Point mutations in a minibinder against L-rhamnose mutarotase

The starting design was a 70-residue helical minibinder modelled against bacterial L-rhamnose mutarotase.

Target: MAESIRKAFVLKLKPDALEQYIHWHDNIWPELQQEIARQGIAEITLFQLDDMVFLHSRVTDAAAWTRLWNSDVHHRWGELMNPLMHYRDDGVVDSRELREIWHFTPAAAS

Starting binder: MKEIERLVKEGVERAYGNGGAVDFSAIEEYRKDAKKLMEEKKKKLSKEEYKKFKKDLKEFGKKEFKNYYI

The predicted pose of the binder on its target:
């Protein structure tokens, strides 16, 4: 297996948006699932603390998320997500990439 | 409005203009530039004019920047 890349982000939700955010993911569109896989995103996990959602993923290459974000299905998904997301006064969604600072896999240590 | 267009379009070009992965460092520089412009306008504009300026900036930025979420 070629090595995969980890990518992580922190996203901020509007107040009271978490339950709706979870609902849409529990009911994620099959077309979006297929596009996620097609673009090389092998695994996504979402963790929540307060108004923050921490996203961890494994991807085939550094541009995988950008390709997903530019897809037609993701633009349609955005109609559900946009009202739930916090936007700063500058107009950019309140999302930031996290820098990986450590990674360890015990089985790989052999 | 011309200042808003220039600020936002320059930010978009730096963040996405390479045709590859989003440059999040460029987005952070845009945020700093936007904050500086908002501070300058707050000093120069009336309260009502500044409120309109912030609304226009936020609306135009939301239209031009792409969404980085799932």
């Amino acid at each position: 297996m070629a090595e995969s890349i980890r990518k992580a982000f922190v996203l901020k939700l509007k107040p009271d948006a978490l339950e709706q955010y979870i609902h849409w993911h529990d009911n994620i569109w099959p077309e979006l699932q297929q596009e996620i896989a097609r673009q090389g995103i092998a695994e996504i996990t979402l963790f929540q603390l307060d108004d923050m959602v921490f996203l961890h993923s494994r991807v085939t290459d550094a541009a995988a998320w950008t390709r997903l974000w530019n897809s037609d299905v993701h633009h349609r998904w955005g109609e559900l997500m946009n009202p739930l997301m916090h936007y700063r006064d500058d107009g950019v969604v309140d999302s930031r990439e996290l820098r990986e600072i450590w990674h360890f896999t015990p089985a790989a240590a052999s | 409005m011309k200042e808003i267009e220039r600020l936002v379009k320059e930010g978009v070009e730096r963040a996405y203009g390479n045709g590859g992965a989003v440059d999040f460092s460029a987005i952070e520089e845009y945020r700093k530039d936007a904050k500086k412009l908002m501070e300058e306008k707050k000093k120069k504009l009336s309260k009502e004019e500044y409120k309109k300026f912030k609304k226009d900036l936020k609306e135009f930025g939301k239209k031009e920047f792409k969404n980085y979420y799932i």

The binder's second and third helices sat against the target loop running from Y87 to V93. Binder F24 lay on target F9, W69 and E97, while the tail, ending in Y69 and I70, reached in among mostly hydrophobic target side chains. All structures and effects here came from prediction, and none was measured. Mutations are in the binder, and each mutant was compared with the parent, meaning the best design up to that point.

1. R31H improved predicted binding. In helix 2, the arginine had formed a salt bridge with target D90 and a hydrogen bond to the V93 backbone, but sat close to the like-charged R88. Histidine kept the packing on target R88 and V92 and hydrogen-bonded to both R88 and D90. Relief of charge repulsion probably outweighed the lost bonds. This mutant became the parent.

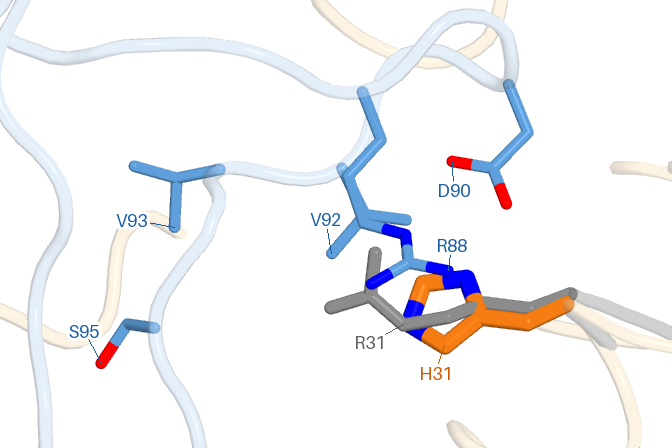
R31H near target R88, D90 and V92, with the old side chain gray, the new one orange and target residues blue. In every panel, a dashed line is a polar contact in that particular model; the discussion ignores those that don't recur across predictions.

2. F24Y seemed to hurt binding in the model. Phenylalanine had packed against target F9, W69 and E97, whereas tyrosine kept only E97. The added hydroxyl may have been hard to fit beside the two aromatic rings.

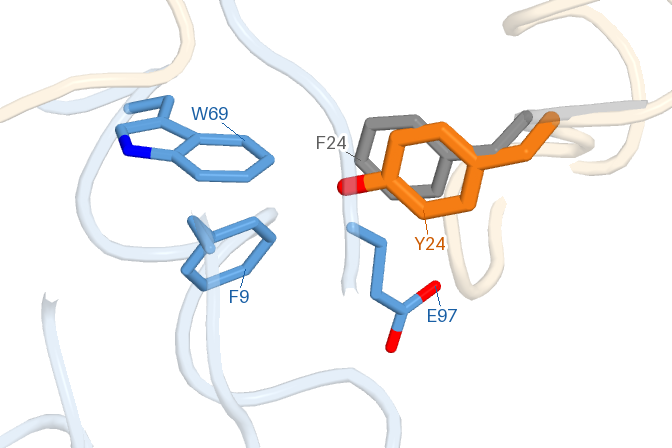
F24Y with target F9, W69 and E97.

3. L57Y destabilized the modelled complex. Both side chains rested on target D90 from helix 3, and binder K66 even gained packing on target N70, so the contacts did not explain the result.

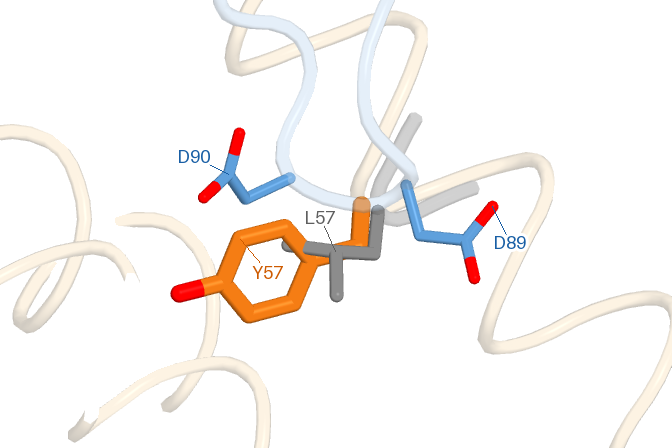
L57Y with target D89 and D90.

4. For K54A, the predicted verdict was neutral. Alanine gave up the salt bridge from helix 3 to target D89, which suggests that this charge pair contributed little. The parent kept its lysine.

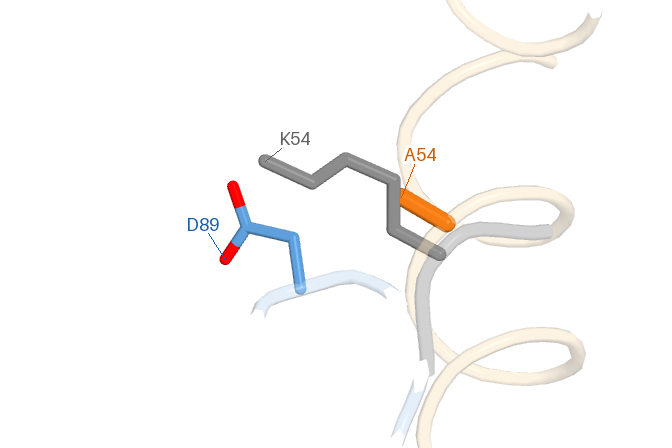
K54A with target D89.

5. K58W impaired predicted binding. Tryptophan kept the lysine's packing on target Y87 and D89, added G91, and moved a hydrogen bond from the backbone of Y87 to that of R88. However, binder K62 lost its backbone pairing with target G91, and binder K66 its hydrogen bond to target N70. The bulky ring may have displaced its neighbours.

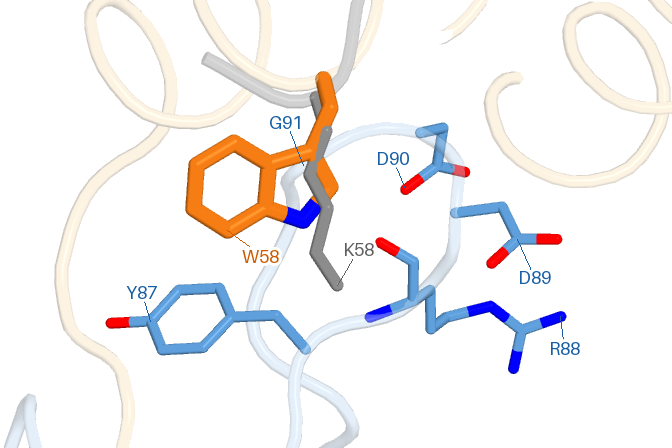
K58W with the target stretch from Y87 to G91.

6. F24A with L57I appeared to hurt modelled binding badly. Alanine lost target F9 and W69 and only grazed E97, while isoleucine made little contact with D90. Binder K54 lost its salt bridge too, and new contacts at binder G20 and A21 did not compensate. Removing the aromatic ring was a plausible cause, but the mutations were not tested separately.

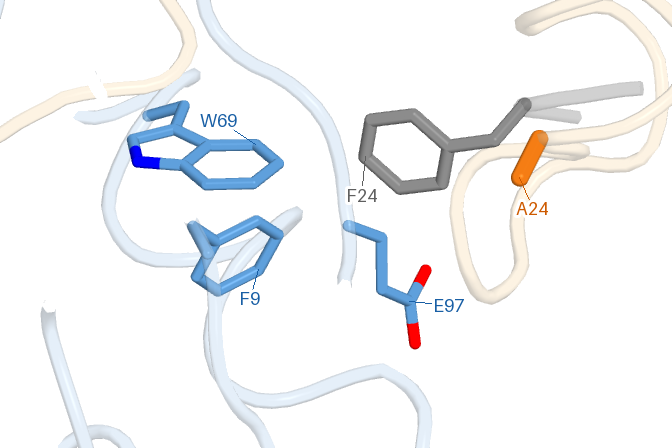
F24A with target F9, W69 and E97.

7. A21P with K66L stabilized the predicted complex. In the loop before helix 2, alanine had only brushed target T66, whereas proline packed on A62 and A63. In the tail, leucine traded the lysine's hydrogen bond to target N70 for packing on W69 and N70. Binder I70 also gained target I36, I44 and L46. Better nonpolar packing probably helped, though neither mutation could be credited alone. Both went into the parent.

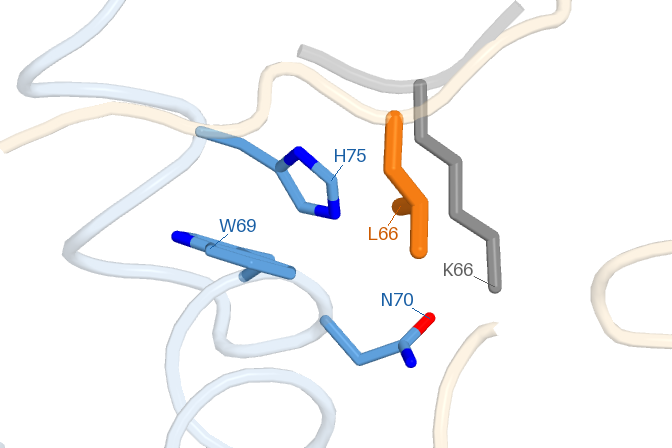
K66L with target W69, N70 and H75.

8. H31R with N67S came out as a predicted loss. Arginine recovered its salt bridge to target D90, along with its unfavorable proximity to R88. The shorter serine lost the asparagine's hydrogen bond to target Y87. The result agreed with mutant 1, but either mutation could have contributed.

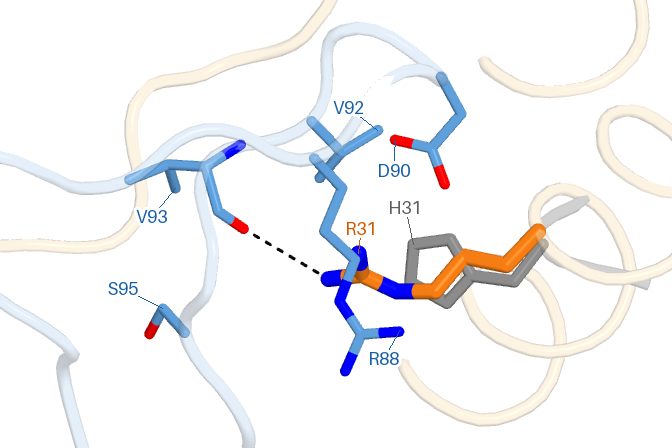
H31R with target R88, D90, V92 and V93.

9. L57K sharply impaired predicted binding. A lysine near target D89 and D90 might look attractive, yet it hardly reached either and formed no salt bridge. The leucine's packing on D90 disappeared, as did that of binder M38 on D89. Together with L57Y, this suggested that leucine's particular shape mattered.

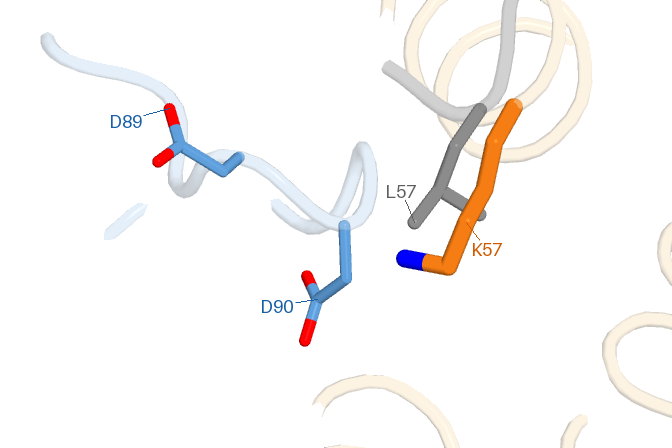
L57K with target D89 and D90.

10. L66N with Y68I seemed to weaken the modelled interaction. Asparagine hydrogen-bonded to target N70 but gave up the leucine's packing on W69. Isoleucine held on to target W69 and S95 but lost the tyrosine's contacts with V92 and V93, and binder I70 came away from target I44. Thinner packing along the tail was a likely reason, with each mutation's share unknown.

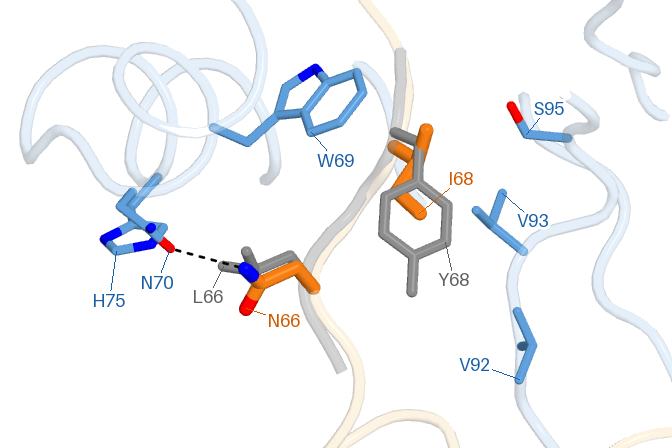
Y68I and L66N with target W69, N70, V92, V93 and S95.

11. A34N destabilized the predicted complex. Alanine had packed on target D90 from helix 2, and asparagine added a hydrogen bond to it. Meanwhile binder Y30 lost its bond to the D90 backbone, K54 its salt bridge, and Y68 its packing on target S95. Although binder E28 gained a salt bridge to target R88, the larger side chain probably disturbed a snug fit.

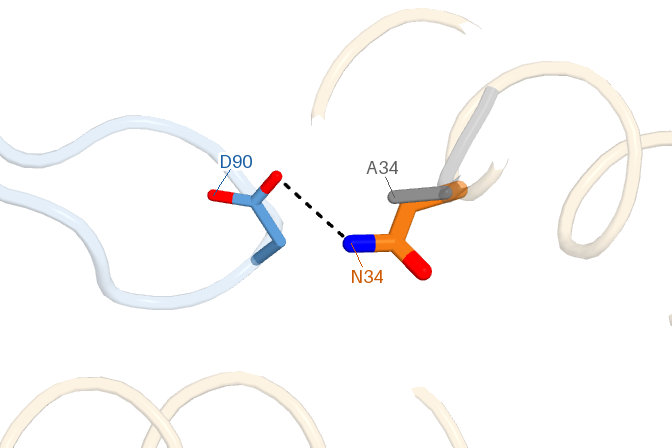
A34N with target D90.

12. The computed verdict on E28Q was neutral. Glutamine removed the salt bridge from helix 2 to target R96, so this charge pair also looked dispensable. The mutation was not kept.

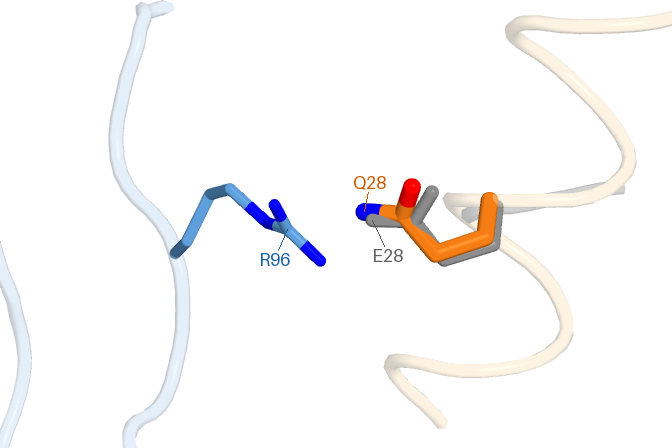
E28Q with target R96.

13. N67F lowered predicted binding. Phenylalanine packed on target N82 but could not replace the hydrogen bond to Y87. Binder I70 also lost target I44 and L46, suggesting that the tail had shifted.

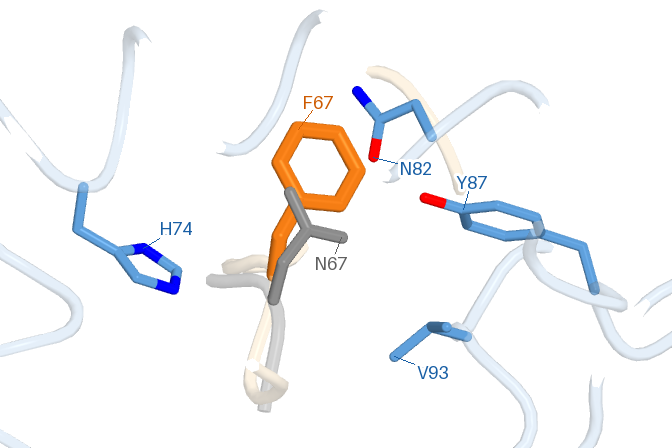
N67F with target H74, N82, Y87 and V93.

14. N67L seemed to hurt binding in the model. Although close to asparagine in size, leucine made only glancing contacts and no bond to target Y87. Binder I70 again lost target I44 and L46, and binder Y68 its packing on S95. The asparagine's amide probably helped position the tail, something serine had also been unable to mimic.

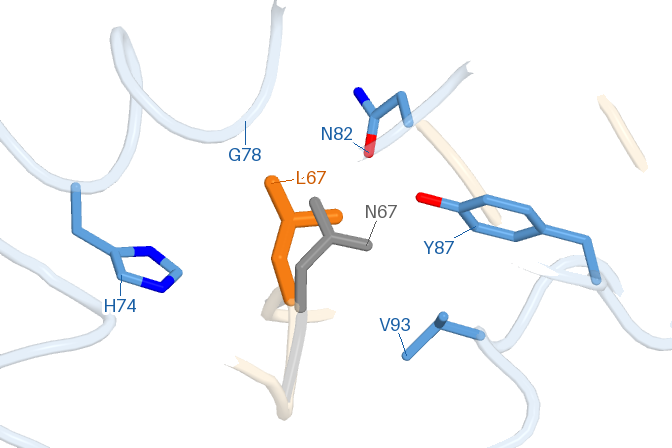
N67L with target H74, G78, N82, Y87 and V93.

15. Y68H stabilized the modelled complex. Histidine shed the tyrosine's packing on target V92 and S95 but kept W69, V93 and the backbone hydrogen bond to S95. Next door, binder N67 gained a backbone hydrogen bond to target W69. A smaller ring that still reached V93, as isoleucine had not, may have let the tail settle better. This became the parent.

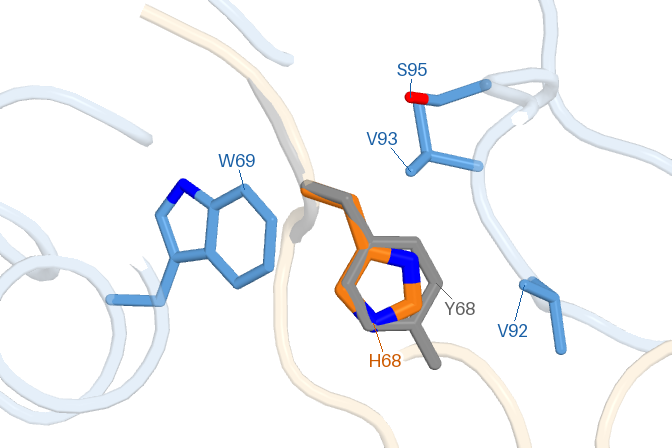
Y68H with target W69, V92, V93 and S95.

16. K58M with G61D gave a large predicted loss. Methionine packed on target G91 in place of Y87 and D89, while aspartate put a negative charge beside target D90, where glycine had left room. Binder Y30, H31 and K54 lost polar contacts with target D90, R88 and D89, respectively, despite some new contacts elsewhere. Repulsion and crowding were plausible causes, but neither mutation was isolated.

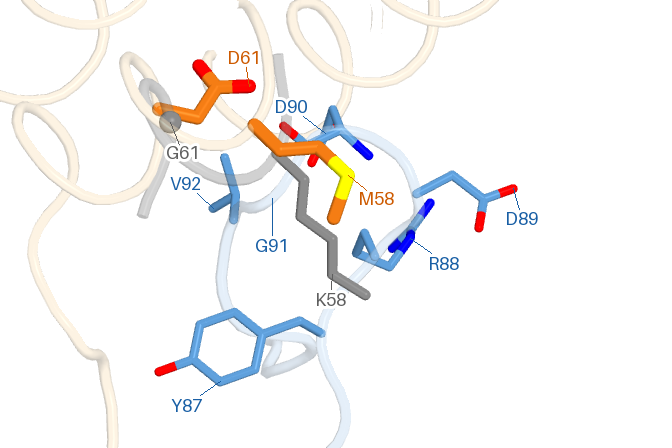
K58M and G61D with the target stretch from Y87 to V92.

17. K62T did not appreciably move predicted binding. At the end of helix 3, threonine kept the packing on target Y87 and G91 and the backbone pairing with G91. It added another bond to the G91 backbone, while binder N67 lost its bond to target W69. These changes may have cancelled out, and the lysine stayed.

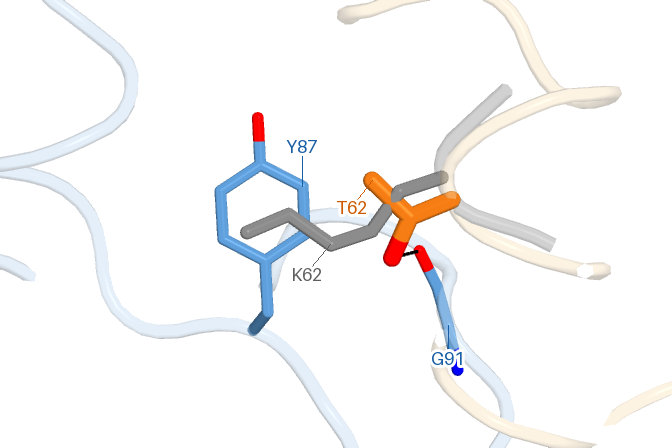
K62T with target Y87 and G91.

The best design was mutant 15, carrying A21P, R31H, K66L and Y68H. It was predicted to bind far better than the start, with a confidently modelled interface.

Final binder: MKEIERLVKEGVERAYGNGGPVDFSAIEEYHKDAKKLMEEKKKKLSKEEYKKFKKDLKEFGKKEFLNHYI

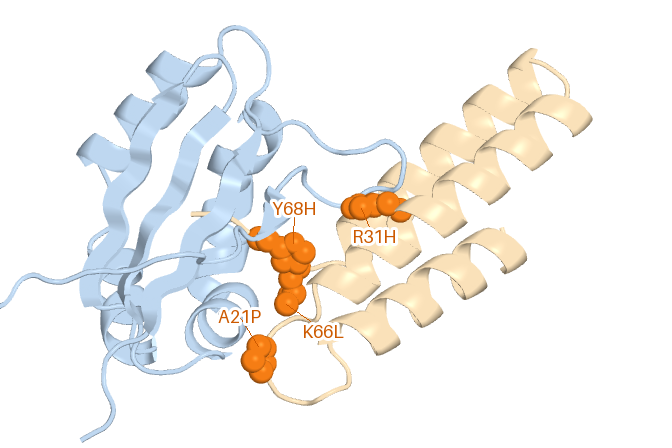
The final complex, with the target pale blue, the binder pale orange and the mutated side chains as orange spheres.

Overall, the predictions favored nonpolar packing around target W69, with phenylalanine at binder position 24 and, as a pair, proline at 21 and leucine at 66. In the tail, they favored hydrogen-bonding asparagine at 67 and compact histidine at 68. Binder Y69 and I70 made extensive hydrophobic contacts but were never varied.

Against the target's Y87 to V93 loop, the predictions favored histidine at binder position 31, small alanine at 34, leucine at 57 and lysine at 58. The salt bridges from 28 and 54 seemed optional, and 62 accepted threonine. The changes to avoid were a positive charge at 31 beside target R88, extra bulk at 24, 34, 57 or 58, lysine at 57, a hydrophobic side chain at 67, and probably an acid at 61 beside target D90.